# Editing a minibinder against a TerB family protein

The surface covered by the binder ran across two helices, the loop between them and a short stretch of strand. It offered a hydrophobic middle with charged side chains at its edges, and it belonged to a TerB family tellurite resistance protein from Cyanophyceae.

The target: MVAQASKDTQELTAFVDKLISARNISRLQYQQLSAVVLADGNVDENERLQINRLFDAIREGIVRVSD

The starting minibinder, 88 residues long: SKEILKLLALDLLAVGKKRVKKLGGTQDKLIKKMVELSKKFAPDVSPEAEKTLNEMYDFVEKGKNLSKKERVKRLVDFIDRVEKILNQ

A model of the two together, with the target as the first chain:
């Protein structure tokens, strides 16, 4: 049940938490996240926070990106 | 890891381009959101890529008096330019 990103605050937080715990995100999961994030132009503070957490983890090598 | 960040930026831009084409380029907030996220993905993106993204952001405000069709064309052209830079 890890495959689907959601704009719901609690679901997005859980999604990012699981990816960081697993130390991995697939390109497909990232594409799905991108589609959810760009579904509208609204700037949600939780969304911004969770995206920043994920990107920092990728940049630091904590989360790998897999095919 | 720089190459991975470029790929993630390219994936985001592809999603954004599809949205621009379907929505007719009328959602300024969406374009601004896409630009801001793209800049976060590739902070090590070349100065040329960052400059082009900033020009795109500025175009959102300056291009409001263009037709929808012309705005879509210009926005797609901006995205294509960034994609080319990132693929170098």
């Amino acid at each position: 049940m890890v495959a689907q990103a959601s704009k719901d605050t609690q679901e997005l937080t859980a999604f990012v938490d699981k990816l960081i715990s697993a130390r991995n995100i697939s390109r497909l999961q990232y594409q799905q996240l991108s589609a959810v994030v760009l579904a509208d132009g609204n700037v949600d503070e939780n969304e911004r926070l969770q995206i920043n957490r994920l990107f920092d983890a990728i940049r630091e090598g904590i989360v790998r990106v897999s095919d | 890891s720089k190459e991975i960040l470029k790929l993630l930026a390219l994936d985001l831009l592809a999603v954004g381009k599809k949205r621009v084409k379907k929505l007719g380029g009328t959602q300024d907030k969406l374009i601004k959101k896409m630009v801001e996220l793209s800049k976060k993905f590739a902070p090590d993106v070349s100065p040329e890529a960052e400059k082009t993204l900033n020009e795109m952001y500025d175009f959102v405000e300056k291009g409001k008096n263009l037709s929808k069709k012309e705005r879509v064309k210009r926005l797609v052209d901006f995205i294509d330019r960034v994609e080319k830079i990132l693929n170098q």

Every structure and binding effect here was predicted by computer, and none was measured at the bench.

On the binder's first helix, L8 lay against target Y30, I58 and V65, while D11 paired with target R27. On its second, L37 and F41 covered target I51, Y30 and F55, and K33 reached the target loop. Each variant was made from the baseline, meaning the best design so far, and compared with it.

## D11→Y/F41→L

With D11→Y/F41→L, the modelled interaction became much weaker. Binder D11 had formed a salt bridge with target R27, and binder F41 had rested against target Y30 and F55. The variant could not be placed reliably, and either edit may have been responsible.

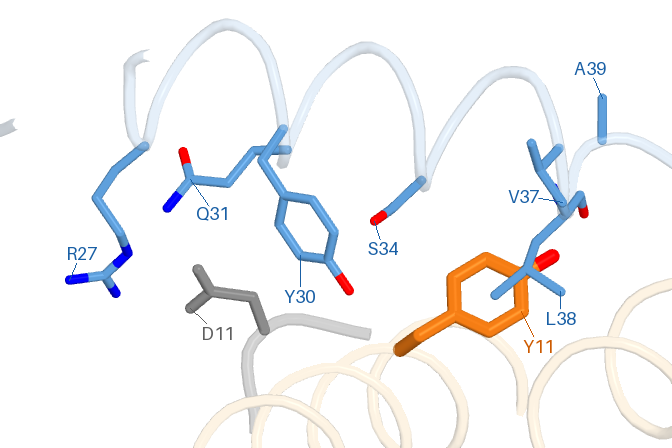
D11→Y overlaid on the baseline pose, with the old side chain gray, the new one orange and target residues, including R27, Y30 and Q31, blue. Only one of the repeated predictions is pictured each time, with dashes for its possible hydrogen bonds; the text follows the consensus of the predictions, so the two can differ.

## L30→K/K33→N

L30→K/K33→N weakened the modelled interaction. Binder L30 had touched target L38 and G41, while binder K33 had bonded to the target's backbone and paired with its E47. No dependable pose showed what replaced those contacts.

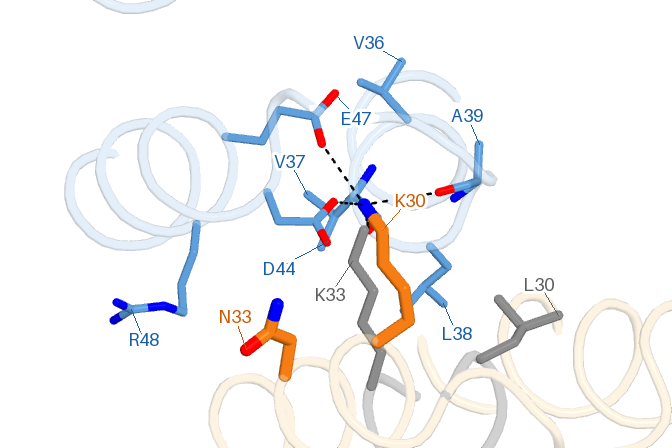
L30→K/K33→N with target V37, L38 and E47.

## D11→Y/R19→F

The pair D11→Y/R19→F left the modelled interaction far weaker. The acid facing target R27 was gone again, along with the arginine against target A39. Where the new rings would sit remained uncertain.

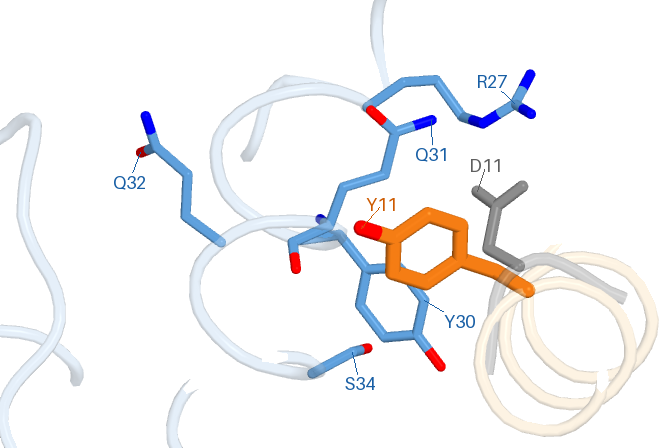
D11→Y laid onto the baseline pose, with target R27, Y30 and Q31.

## D11→E

D11→E made the modelled interaction weaker. Glutamate kept the salt bridge to target R27 and the packing against Y30 and Q31, and added a hydrogen bond to Q31. The contacts did not explain the loss, though a longer side chain may cost more to hold still.

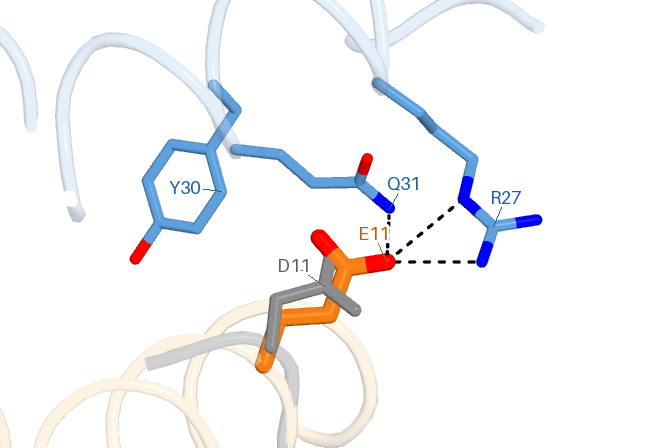
D11→E with target R27, Y30 and Q31.

## G16→I/R19→I

A much weaker modelled interaction followed G16→I/R19→I. Binder G16 had only grazed target L38, and binder R19 had leaned on target A39. Branched isoleucines may have crowded this spot, but without a trustworthy pose that remained a guess.

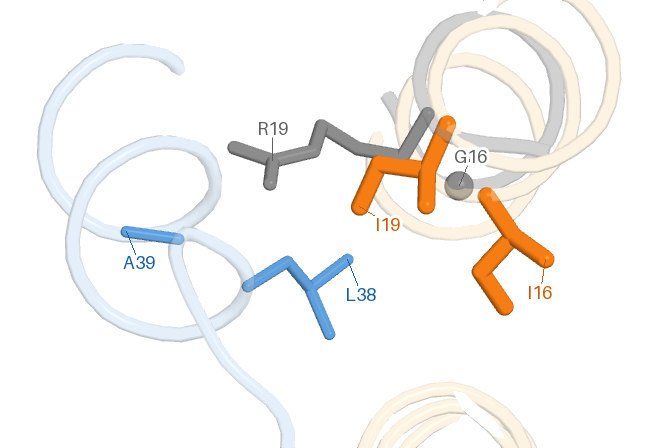
G16→I/R19→I overlaid on the baseline pose, with target L38 and A39.

## K29→Y/L30→I

Under K29→Y/L30→I, the modelled interaction got weaker. The tyrosine reached target N42 as well as G41, but the isoleucine lost leucine's contact with G41, and binder M34 came away from target L38. Those losses may have outweighed the gain.

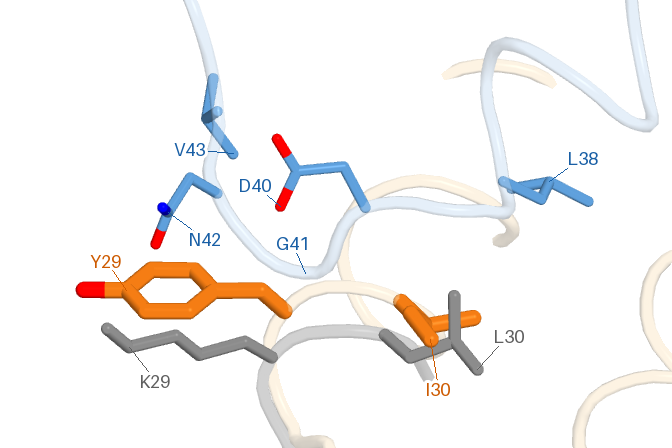
K29→Y/L30→I with target L38, G41 and N42.

## D11→W

On its own, D11→W weakened the modelled interaction sharply, and no reliable pose emerged. A large neutral ring cannot form aspartate's salt bridge with target R27, so both charge and size probably mattered.

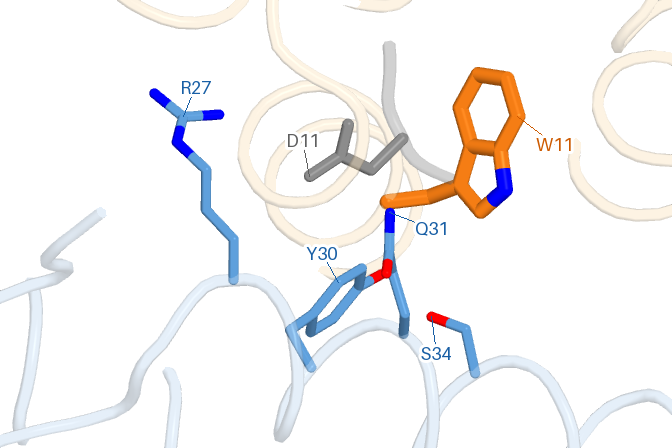
D11→W with target R27, Y30, Q31 and S34.

## R19→M/L37→W

With R19→M/L37→W, the modelled interaction became much stronger. Where leucine had met only target I51, tryptophan also covered V37, L38 and F55 and hydrogen-bonded to N52. Methionine extended arginine's contact with target A39 to A35 and L38. Fuller coverage of the hydrophobic middle probably helped, although neither edit was tested alone. Both entered the baseline.

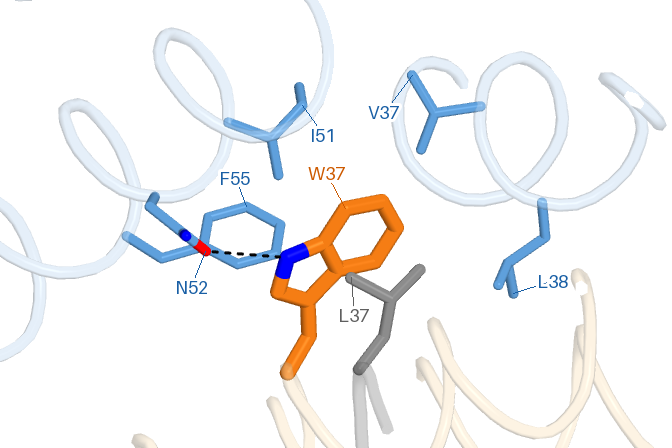
L37→W with target V37, L38, I51, N52 and F55.

## K33→G/K40→T

K33→G/K40→T made the modelled interaction far weaker. Glycine gave up lysine's hydrogen bonds to the backbone of target V37 and D40. Threonine kept a backbone hydrogen bond to target R59 but lost the salt bridge with D56. Either loss could have contributed.

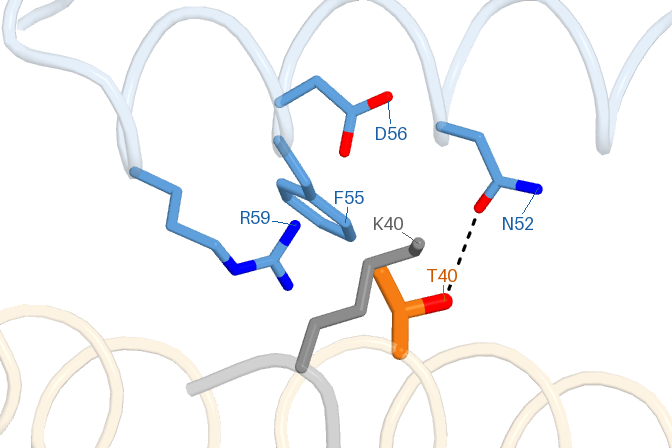
K40→T with target N52, F55, D56 and R59.

## K29→N/K33→T

The modelled interaction grew stronger with K29→N/K33→T. Binder K29 had merely brushed the target loop, whereas asparagine lay against its N42 and hydrogen-bonded to the backbone of V43. Threonine traded lysine's backbone bonds for packing against target V43 and R48 and a hydrogen bond to R48. Together, these shorter polar side chains seemed to suit the loop, and both were carried forward.

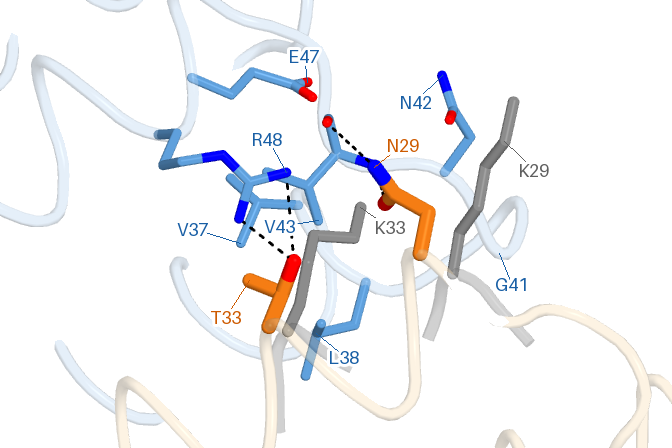
K29→N/K33→T with target N42, V43 and R48.

## N29→Y

N29→Y greatly weakened the modelled interaction. The ring rested on target V43, but asparagine's hydrogen bond to that residue's backbone and its contact with N42 disappeared. Bulk was apparently a poor substitute for a well-placed amide.

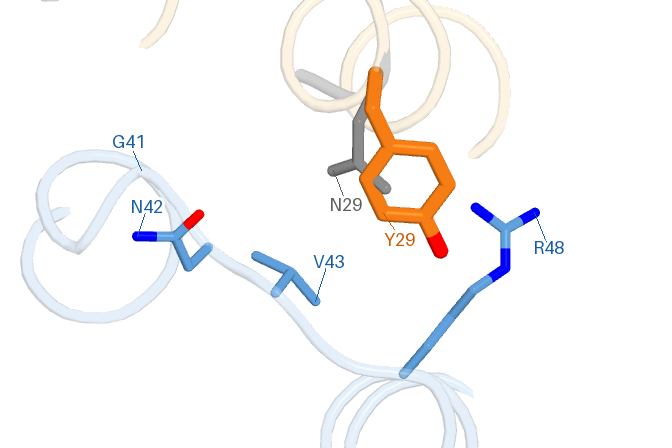
N29→Y with target G41, N42, V43 and R48.

## L12→V/N29→Y

After L12→V/N29→Y, the modelled interaction was much weaker. Valine, like leucine, made only glancing contacts, and tyrosine again lost the bond to target V43. Binder T33 also lost its hydrogen bond to target R48, suggesting a wider disturbance near the loop.

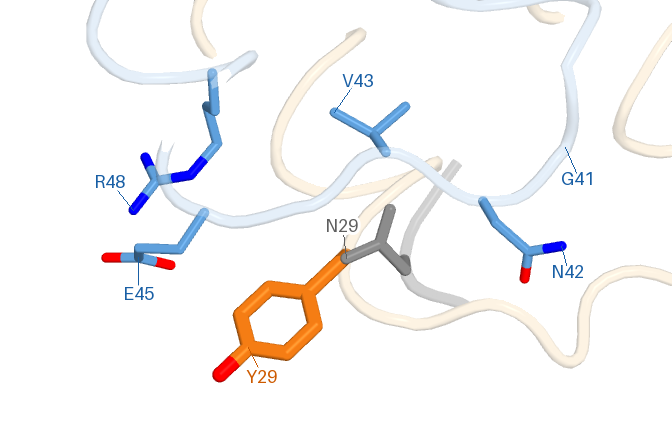
N29→Y with target N42, V43, E45 and R48.

## L8→M

L8→M gave a weaker modelled interaction. Methionine retained the contacts with target Y30 and V65 and added I58, so the local picture offered no explanation. Farther away, binder W37 slipped off target L38, which may have mattered.

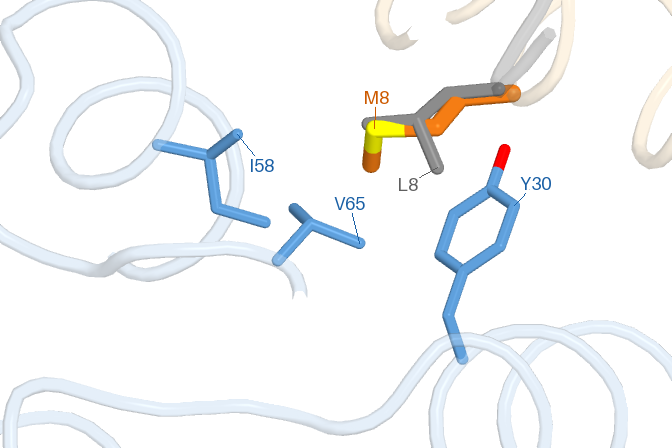
L8→M with target Y30, I58 and V65.

## I4→E/L5→K

The modelled interaction weakened with I4→E/L5→K. Glutamate still touched target V65, and lysine lay against target R59 where leucine had skimmed I58. An acid on a hydrophobic residue and a positive charge beside arginine were both plausible costs.

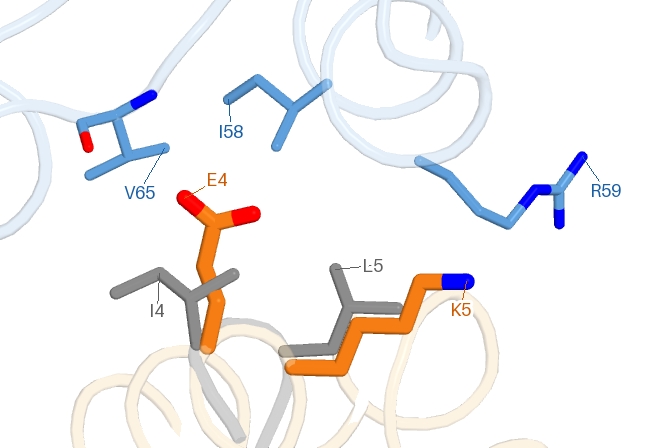
I4→E/L5→K with target I58, R59 and V65.

## D11→H

D11→H left the modelled interaction much weaker. Histidine stayed against target Y30 and Q31 and hydrogen-bonded to S34, but lost the bond to Q31 and the salt bridge with R27. This again suggested a need for negative charge here.

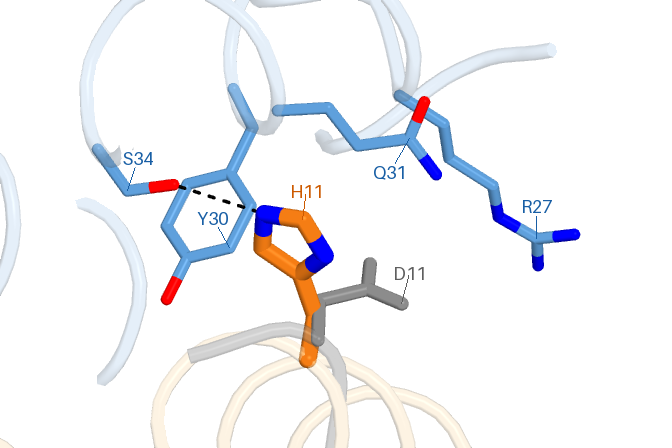
D11→H with target R27, Y30, Q31 and S34.

## L12→N/F41→M

A far weaker modelled interaction came with L12→N/F41→M. Asparagine hydrogen-bonded to target Y30 and S34, which leucine had only grazed. Methionine kept target F55 but lost Y30, and binder L8 lost its backbone bond to that tyrosine. Disruption around target Y30 may have outweighed the new bonds.

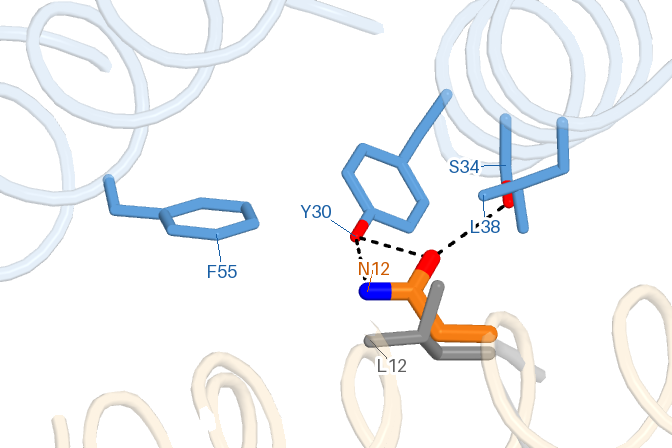
L12→N with target Y30, S34, L38 and F55.

## K40→Y

With K40→Y, the modelled interaction got much weaker. Tyrosine lay along target F55, D56 and R59, but offered D56 a hydrogen bond in place of lysine's salt bridge. Binder D44 also parted from target R59. Losing these charge pairs was the likely cause.

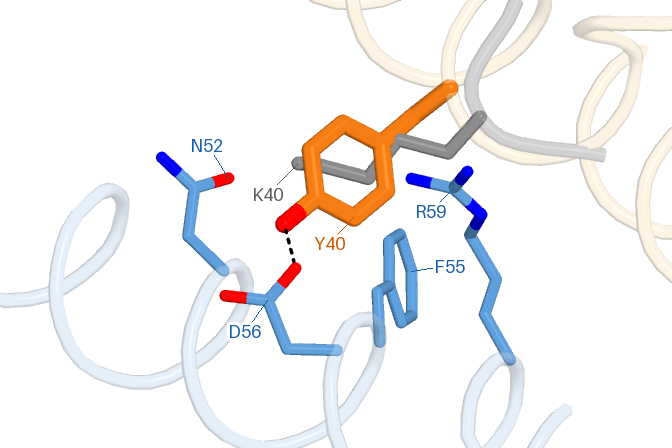
K40→Y with target N52, F55, D56 and R59.

## L30→G

L30→G strengthened the modelled interaction. Leucine's packing against target L38 and G41 gave way to a hydrogen bond between the glycine's backbone and that of G41. Binder M34 now covered target L38, while binder M19 shifted to target G41. Removing the side chain probably let the backbones approach, and this variant became the baseline.

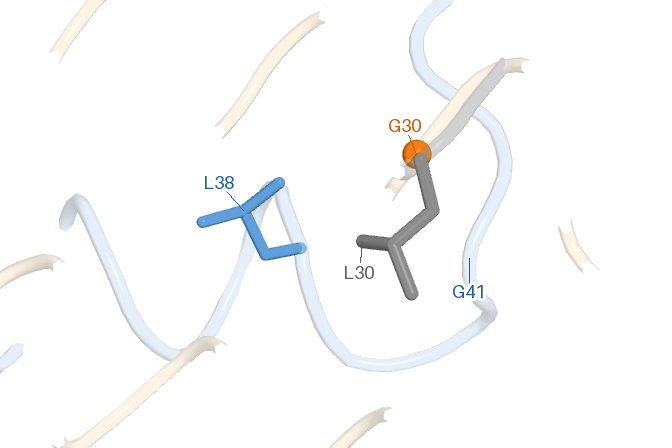
L30→G with target L38 and G41.

## Q27→F/E36→Y

Q27→F/E36→Y made the modelled interaction weaker. Phenylalanine scarcely reached target G41, where glutamine had rested, and tyrosine gave up glutamate's salt bridge with target R48. Neither ring appeared to find much in return.

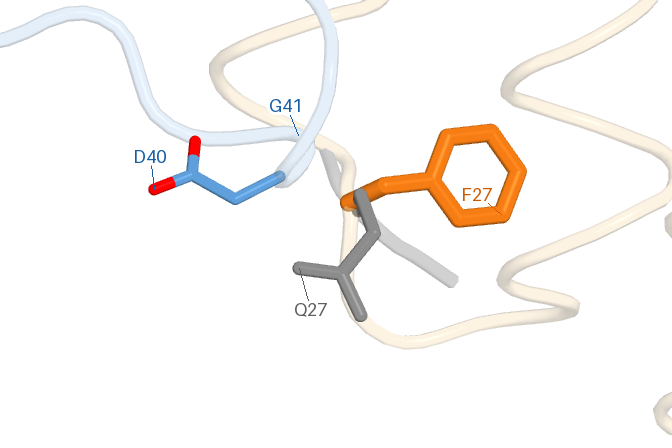
Q27→F with target D40 and G41.

## The design with R19→M/K29→N/L30→G/K33→T/L37→W

The best design of the series carried these five edits, and its modelled interaction was much stronger than the starting design's, with a confidently predicted interface.

Its sequence: SKEILKLLALDLLAVGKKMVKKLGGTQDNGIKTMVEWSKKFAPDVSPEAEKTLNEMYDFVEKGKNLSKKERVKRLVDFIDRVEKILNQ

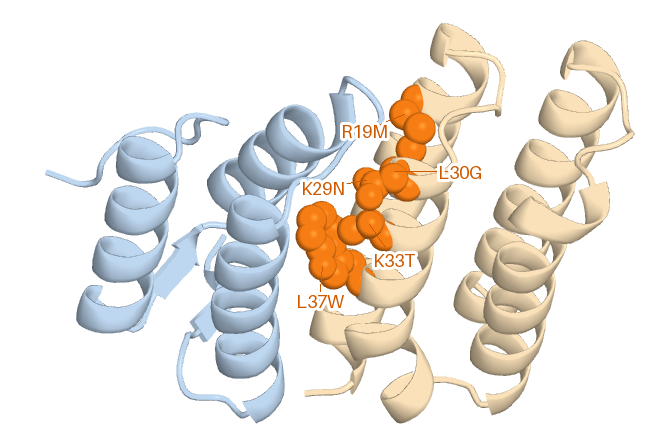
The whole final complex, with the target pale blue, the binder pale orange and side chains that differ from the start as orange spheres.

## What the predictions favored

In the hydrophobic middle, the predictions favored broad nonpolar coverage. Binder W37, which arrived together with M19, spanned target V37, L38, V43, I51 and F55. Beside it, binder I4, L8 and F41 covered target V65, Y30 and F55.

At the edges, they favored complementary charges: binder D11 against target R27, and binder K40 against target D56. Binder E36 and D44 also paired with target R48 and R59, although neither was edited alone.

Along the target loop, they favored small residues able to hydrogen-bond: glycine at binder position 30, with asparagine at 29 and threonine at 33.

The models argued against rings at binder positions 11, 29 and 40, and even against a longer acid at 11. They also discouraged trading an established salt bridge for extra packing.